The binder covers a mostly helical surface of RecO, a DNA repair protein from the Microgenomates group, where leucine, valine and aromatic side chains lie among acidic loop residues and several arginines.

Target sequence: MRERTYSTEGIILKRRNWGEADKILTIFSKNHGKIRVVGKGVRRPTSRKRGSLELFSYTHIMLANGRSLDIITDAEIKESFDSWREDLVKVGVAYHLCEIVDRLTAEQQENKEVFNLLLASLRSLENLDYWQLYPLTENFKVKVLEELGFLERQPKADQPRAGIPKNLDAYIENLINGSLRTKRFLKTLTT

The starting design is a 63-residue minibinder that meets this surface with two helices and a short tail: MSLEEYERRYKIYKKEYNKIYKEYKETKKLYEENPGGKIGKKLKERVDDLKFQKERLEVLMDP

Structure prediction before any mutation:
Amino acid sequence: MRERTYSTEGIILKRRNWGEADKILTIFSKNHGKIRVVGKGVRRPTSRKRGSLELFSYTHIMLANGRSLDIITDAEIKESFDSWREDLVKVGVAYHLCEIVDRLTAEQQENKEVFNLLLASLRSLENLDYWQLYPLTENFKVKVLEELGFLERQPKADQPRAGIPKNLDAYIENLINGSLRTKRFLKTLTT
Amino acid sequence: MSLEEYERRYKIYKKEYNKIYKEYKETKKLYEENPGGKIGKKLKERVDDLKFQKERLEVLMDP
């Protein structure tokens, strides 16, 4: 026996309420890929983990192995991205980036390149003007698809992008057999 | 994040939530009264969109 505990850094991609006081979180971890875990008691106002498990946050998380889902035993926020959380347009972009990673990645498959790309993209939102946000999302999709093997890597930056689908959202929706729910948050950026 | 920053964020989310929730209720009622045909289909699509927008704000307001 064993008890088994481990820690990792992760970005919180989504979360939902579970029972009276708990949450189930989907976290894209640096070293363990995408994991689904339980935050016990995190909905209580007195929880020390409250705030450290906020959506989009980059957080150091301590976990104990559970029967089906691992359980968060502690969390320490590394980066909360407070600088753009009041900007609902940038929040919509963050939702979209997180959905892309969530829907395209398999559980428990490590991909440090996708992790670093997501982290860098979330950091960049602070300093981007609105006209830069749609190009950010399009470039993010291309790079994630390349890292996951759904697109061939592009040639040098000074050449036209060859072989990239004209409608990246439709391409991704075909890969995941479903619709990207958050693309509606980007409508103001394309008009 | 300071308490002041949290409270300001919450006010922004809550204001948007109240707008979305009001439109959601109104549109859902219209859909329930007019479920068929092209009008019903468009109303259903709008109800679903508003529900998703409402739900994302609920997540944001519950840190």
């Amino acid at each position: 026996m064993r008890e088994r505990t481990y820690s990792t850094e992760g970005i919180i991609l989504k979360r939902r309420n579970w029972g009276e006081a708990d949450k189930i979180l989907t976290i894209f971890s640096k070293n363990h890929g995408k994991i689904r875990v339980v935050g016990k008691g995190v909905r209580r106002p007195t929880s020390r983990k409250r705030g450290s498990l906020e959506l989009f946050s980059y957080t150091h998380i301590m976990l104990a192995n559970g029967r089906s889902l691992d359980i968060i035993t502690d969390a320490e926020i590394k980066e909360s991205f407070d600088s753009w959380r009041e900007d609902l347009v940038k929040v919509g972009v963050a939702y979209h980036l997180c959905e892309i990673v969530d829907r395209l990645t398999a559980e428990q498959q490590e991909n440090k390149e996708v992790f670093n790309l997501l982290l860098a993209s979330l950091r960049s939102l602070e300093n981007l003007d609105y006209w830069q946000l749609y190009p950010l999302t399009e470039n993010f999709k291309v790079k994630v698809l390349e890292e996951l093997g759904f697109l061939e890597r592009q040639p040098k930056a000074d050449q036209p992008r060859a072989g990239i689908p004209k409608n990246l959202d439709a391409y991704i929706e075909n890969l995941i057999n479903g619709s990207l729910r958050t693309k509606r948050f980007l409508k103001t950026l394309t008009t | 994040m300071s308490l002041e920053e949290y409270e300001r964020r919450y006010k922004i989310y809550k204001k948007e939530y109240n707008k979305i929730y009001k439109e959601y209720k109104e549109t859902k009622k219209l859909y329930e009264e007019n479920p068929g045909g092209k009008i019903g289909k468009k109303l259903k699509e709008r109800v679903d969109d508003l529900k998703f927008q409402k739900e994302r704000l609920e997540v944001l307001m519950d840190p």

Nothing here is measured: all structures and outcomes are computed predictions.

## Trial 1: L60M

For the L60M mutant, predicted binding is greatly diminished. L60, on helix 2, rests against the target's V91 and Y95. The longer, more flexible methionine may fit this patch poorly, but the variant cannot be placed reliably, so its contacts are unknown.

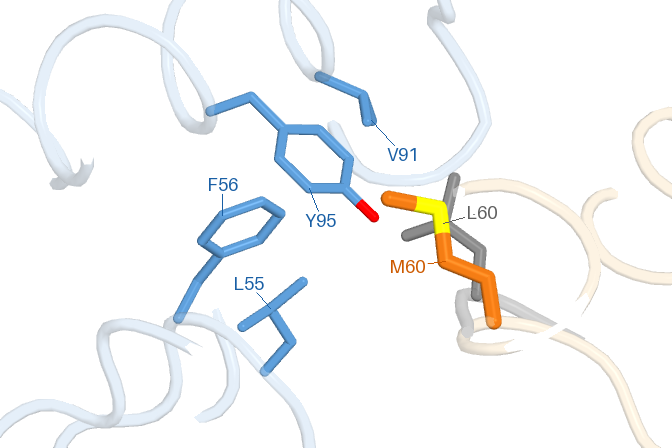
L60M overlaid on the earlier design's pose, with the old side chain gray, the new one orange and target residues L55, F56, V91 and Y95 blue. In every panel, a dashed line is a polar contact in that particular model; the text counts only contacts that most of the models share.

## Trial 2: R9H

Put simply, R9H is predicted to make the binder stick far less tightly. R9, on helix 1, forms salt bridges with the target's E54 and D82, despite lying near its R85. No trustworthy pose emerges, but a short, mostly neutral histidine would struggle to keep both bridges.

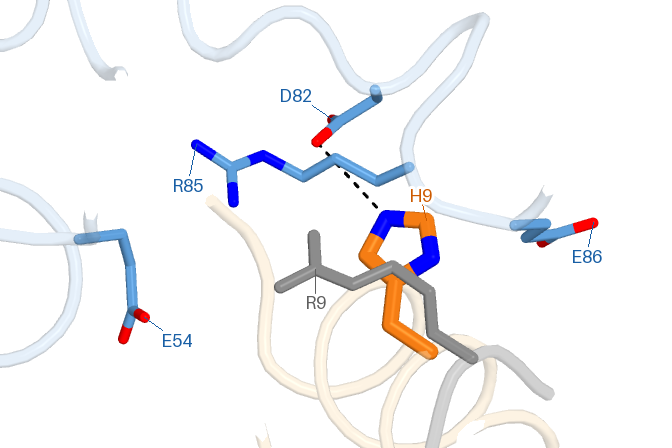
R9H with target residues E54, D82, R85 and E86.

## Trial 3: D49E

D49E is computed to give a worse binder. D49, on helix 2, pairs with the target's R184. Glutamate keeps the charge, so its extra length may be the problem, though the pose is too uncertain to tell.

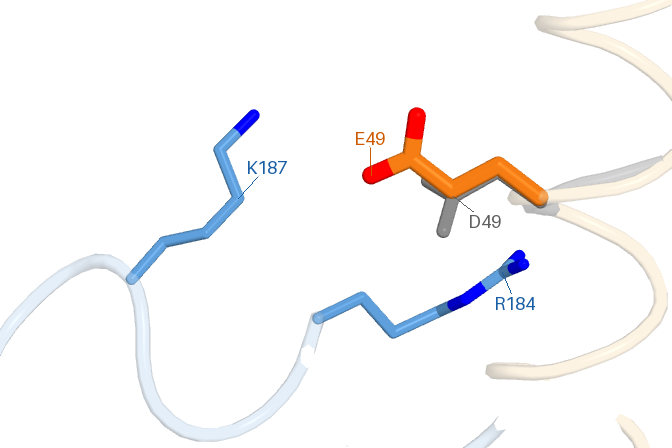
D49E overlaid on the earlier design's pose, with target residues R184 and K187.

## Trial 4: E5R

The sequence containing E5R is predicted to bind far more tightly. E5, on helix 1, holds a negative charge near the target's acidic D82. Arginine lies against that aspartate instead, presumably turning repulsion into attraction. This variant becomes the current lead.

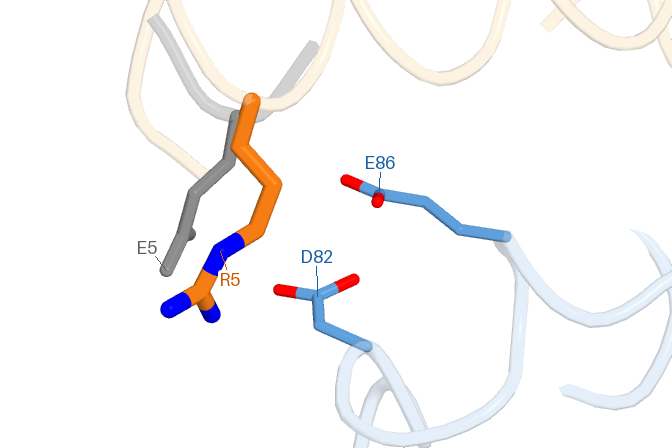
E5R with target residues D82 and E86.

## Trial 5: V59D

Judged against the current lead, the V59D variant's modelled hold is firmer. V59, on helix 2, only grazes the target's R15, L55 and Y95. Aspartate engages R15 through a salt bridge and a hydrogen bond from its own backbone, while the binder's D62 gains a bridge to the target's R50. An acid seems to suit this basic patch, and V59D is carried forward.

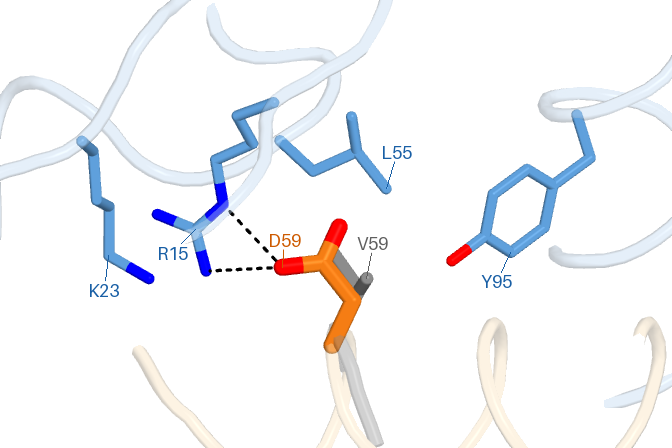
V59D with target residues R15, K23, L55 and Y95.

## Trial 6: D59Y

In the D59Y mutant, predicted binding falls sharply. Tyrosine leans on the target's L55 and Y95 and hydrogen-bonds to the backbone of R15, but gives up the salt bridge. Elsewhere, the binder's L60 and tail gain contacts while I12, D49 and F52 lose some. The new interactions apparently cannot repay these losses.

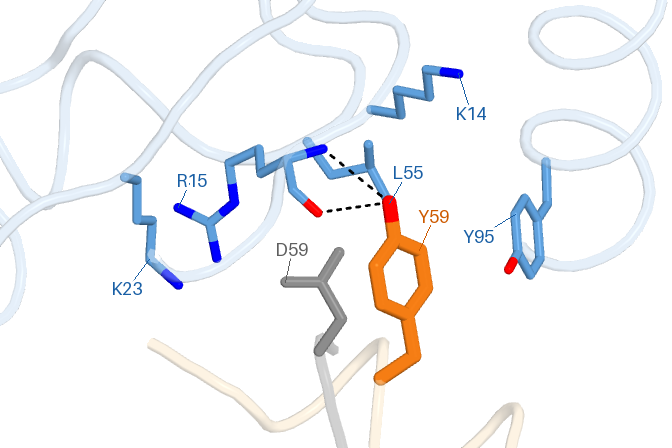
D59Y with target residues K14, R15, K23, L55 and Y95.

## Trial 7: R5K/L60F

In short, R5K/L60F is expected to make the binder stick much less tightly. Lysine preserves the salt bridge that R5 now makes with the target's D82. Phenylalanine keeps the target's V91 and Y95 and also reaches F56 and R85. On helix 1, Y13 gains hydrogen bonds but I12 loses the target's L88. The bulky ring may shift the binder, although neither change is tested alone.

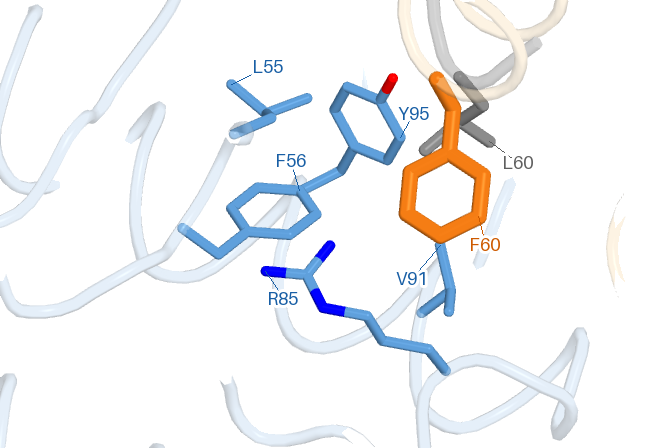
L60F with target residues L55, F56, R85, V91 and Y95.

## Trial 8: D59Q

The prediction for D59Q is a worse binder. Glutamine hydrogen-bonds to the target's Y95, but the salt bridge to R15 disappears, as does the one between the binder's D62 and the target's R50. As with tyrosine, this suggests that position 59 needs charge more than polarity alone.

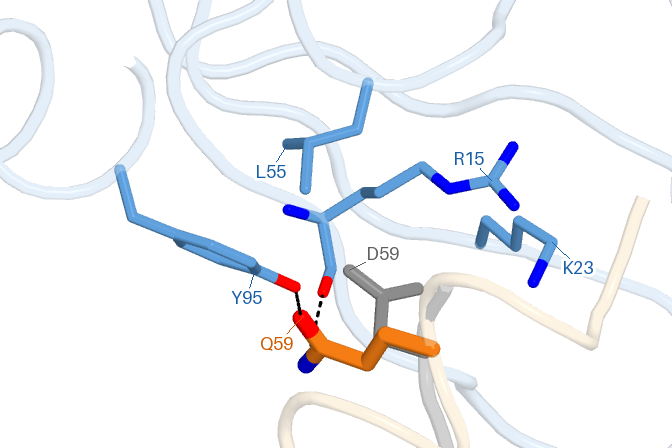
D59Q with target residues R15, K23, L55 and Y95.

## Trial 9: R5I

The sequence containing R5I is computed to bind about as tightly as the current lead. Isoleucine loses the bridge to the target's D82 and only brushes E86. The gain from E5R therefore probably owes more to removing glutamate than to adding arginine. R5 stays.

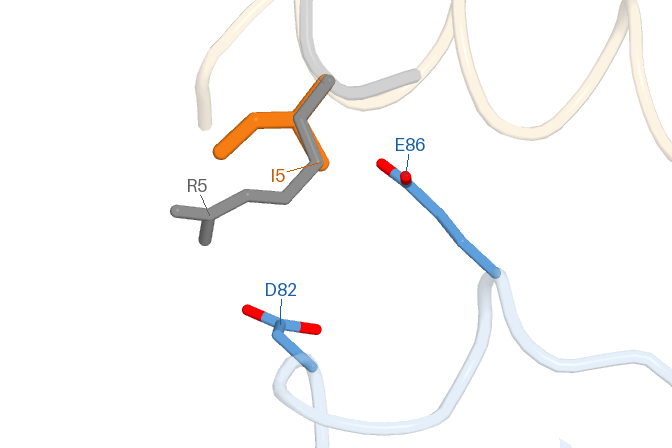
R5I with target residues D82 and E86.

## Trial 10: Y13R/P63S

Beside the current lead, Y13R/P63S has a far looser predicted hold. Y13, on helix 1, hydrogen-bonds to the backbone of the target's R85 and touches L88, while the backbone of the terminal P63 bonds to the target's R15. The variant has no dependable pose, and the effects of the two changes cannot be separated.

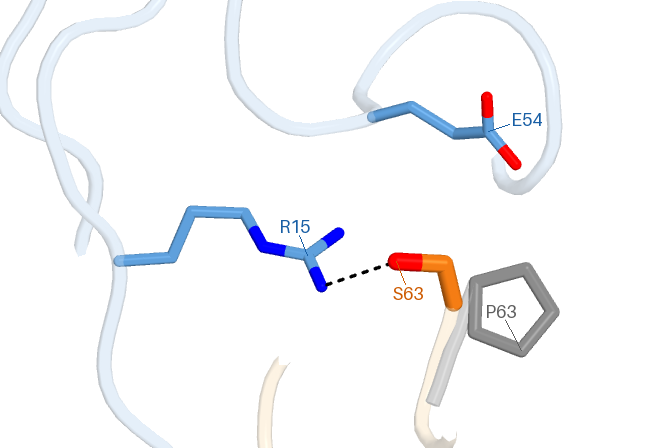
P63S with target residues R15 and E54.

## Trial 11: D48Y

For the D48Y mutant, predicted binding is essentially preserved. On helix 2, both aspartate and tyrosine merely skim the target's R181, so this side chain probably matters little. The change is not kept.

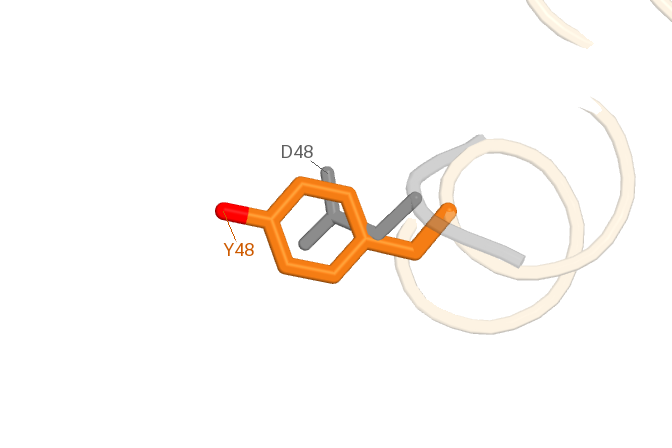
D48Y, with no target residue close enough to be drawn.

## Trial 12: F52Y/R56Q

Put simply, F52Y/R56Q is predicted to make the binder stick more tightly. Both positions are on helix 2. Y52 keeps phenylalanine's contact with the target's R181 but loses T182 and F185, while Q56 retains arginine's contacts with Y95 and F185. Elsewhere, the binder's E16 reaches the target's L189, and D59 settles against R15 and adds a bridge to K23.

Removing a positive charge near a basic patch may help, but neither change can be credited alone. Both enter the current lead.

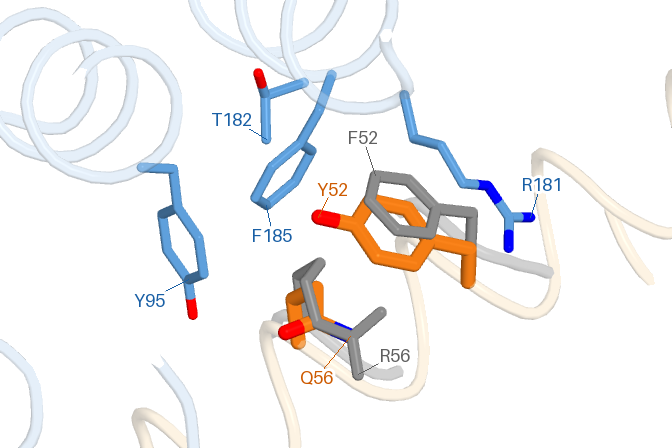
F52Y/R56Q with target residues Y95, R181, T182 and F185.

## Trial 13: R5Y

R5Y is modelled as a roughly neutral change. Tyrosine hydrogen-bonds to the side chain and backbone of the target's D82, which loses its salt bridges to binder positions 5 and 9. Again, position 5 seems not to need a positive charge. The current lead keeps R5.

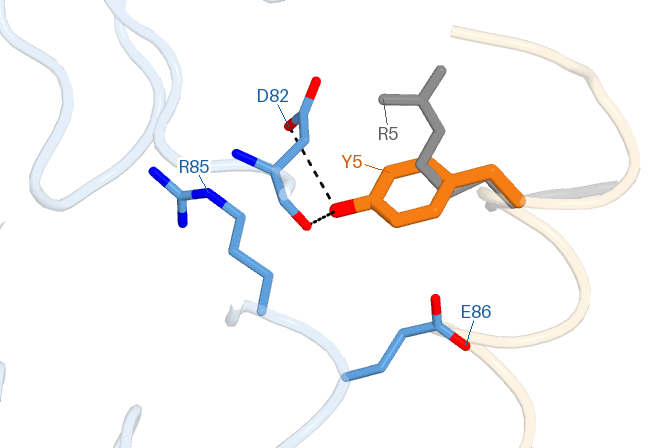
R5Y with target residues D82, R85 and E86.

## Trial 14: I12Y

The sequence containing I12Y is predicted to bind far more loosely. I12, on helix 1, sits against the target's E86 and L88. Tyrosine keeps both and hydrogen-bonds to their backbones, while the binder's E16 loses the target's L189. These contacts hardly explain so large a drop, though the ring may be too bulky here.

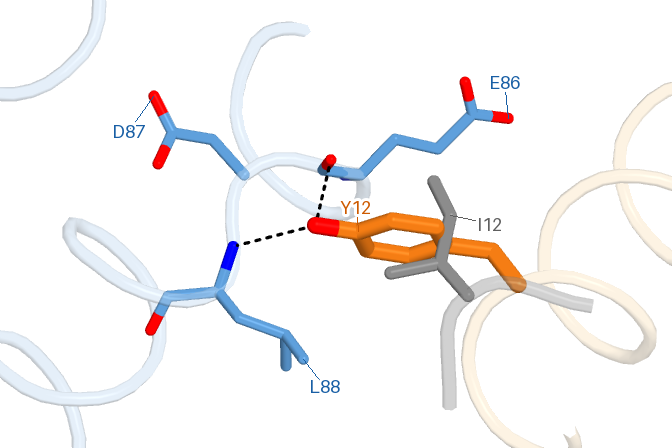
I12Y with target residues E86, D87 and L88.

## Trial 15: L57M

Judged against the current lead, the L57M variant's computed hold is neither firmer nor looser. Either side chain reaches from helix 2 to the target's F185, suggesting some latitude among nonpolar residues. The binder's Y52 also picks up F185, without evident benefit, and L57 stays.

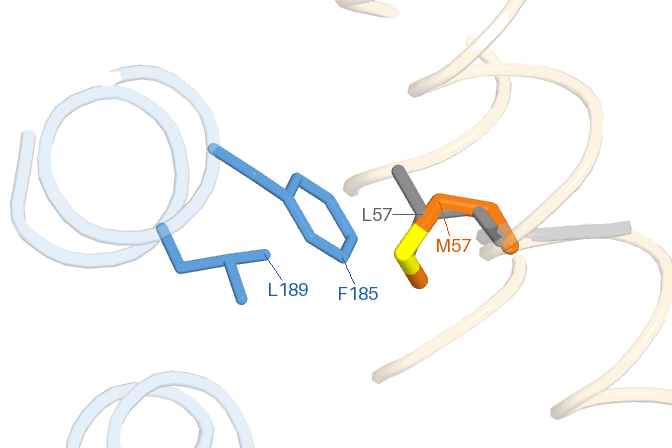
L57M with target residues F185 and L189.

## The final design

The best design carries E5R/F52Y/R56Q/V59D and is predicted to bind far better than the start, with a confidently modelled interface.

Final sequence: MSLERYERRYKIYKKEYNKIYKEYKETKKLYEENPGGKIGKKLKERVDDLKYQKEQLEDLMDP

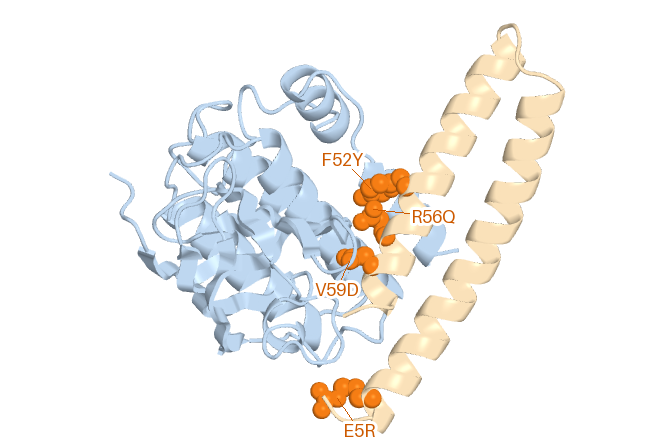
The final complex, with the target pale blue, the binder pale orange and side chains that differ from the start as orange spheres.

## What this target wants

The predictions favor matching charge to each patch. Facing the target's acidic E54, D82 and E86, they favor arginine at binder position 9 and no glutamate at 5, where arginine, isoleucine and tyrosine serve about equally. Facing the basic residues, they favor aspartate at 59 for the target's R15 and K23, and at 49 for its R184. The binder's R8 and D62 add salt bridges but are untested.

Against the target's L88, V91, Y95 and F185, the predictions favor medium-sized nonpolar side chains: isoleucine at 12, leucine at 60, and leucine or methionine at 57. Y52 with Q56, and Y13 with P63, are supported only as pairs. The predictions argue against shortening R9 to histidine, lengthening D49, neutralizing D59, or placing methionine at 60. They also counsel caution with aromatic rings at 12, 59 and 60, where variants gain contacts yet fare far worse.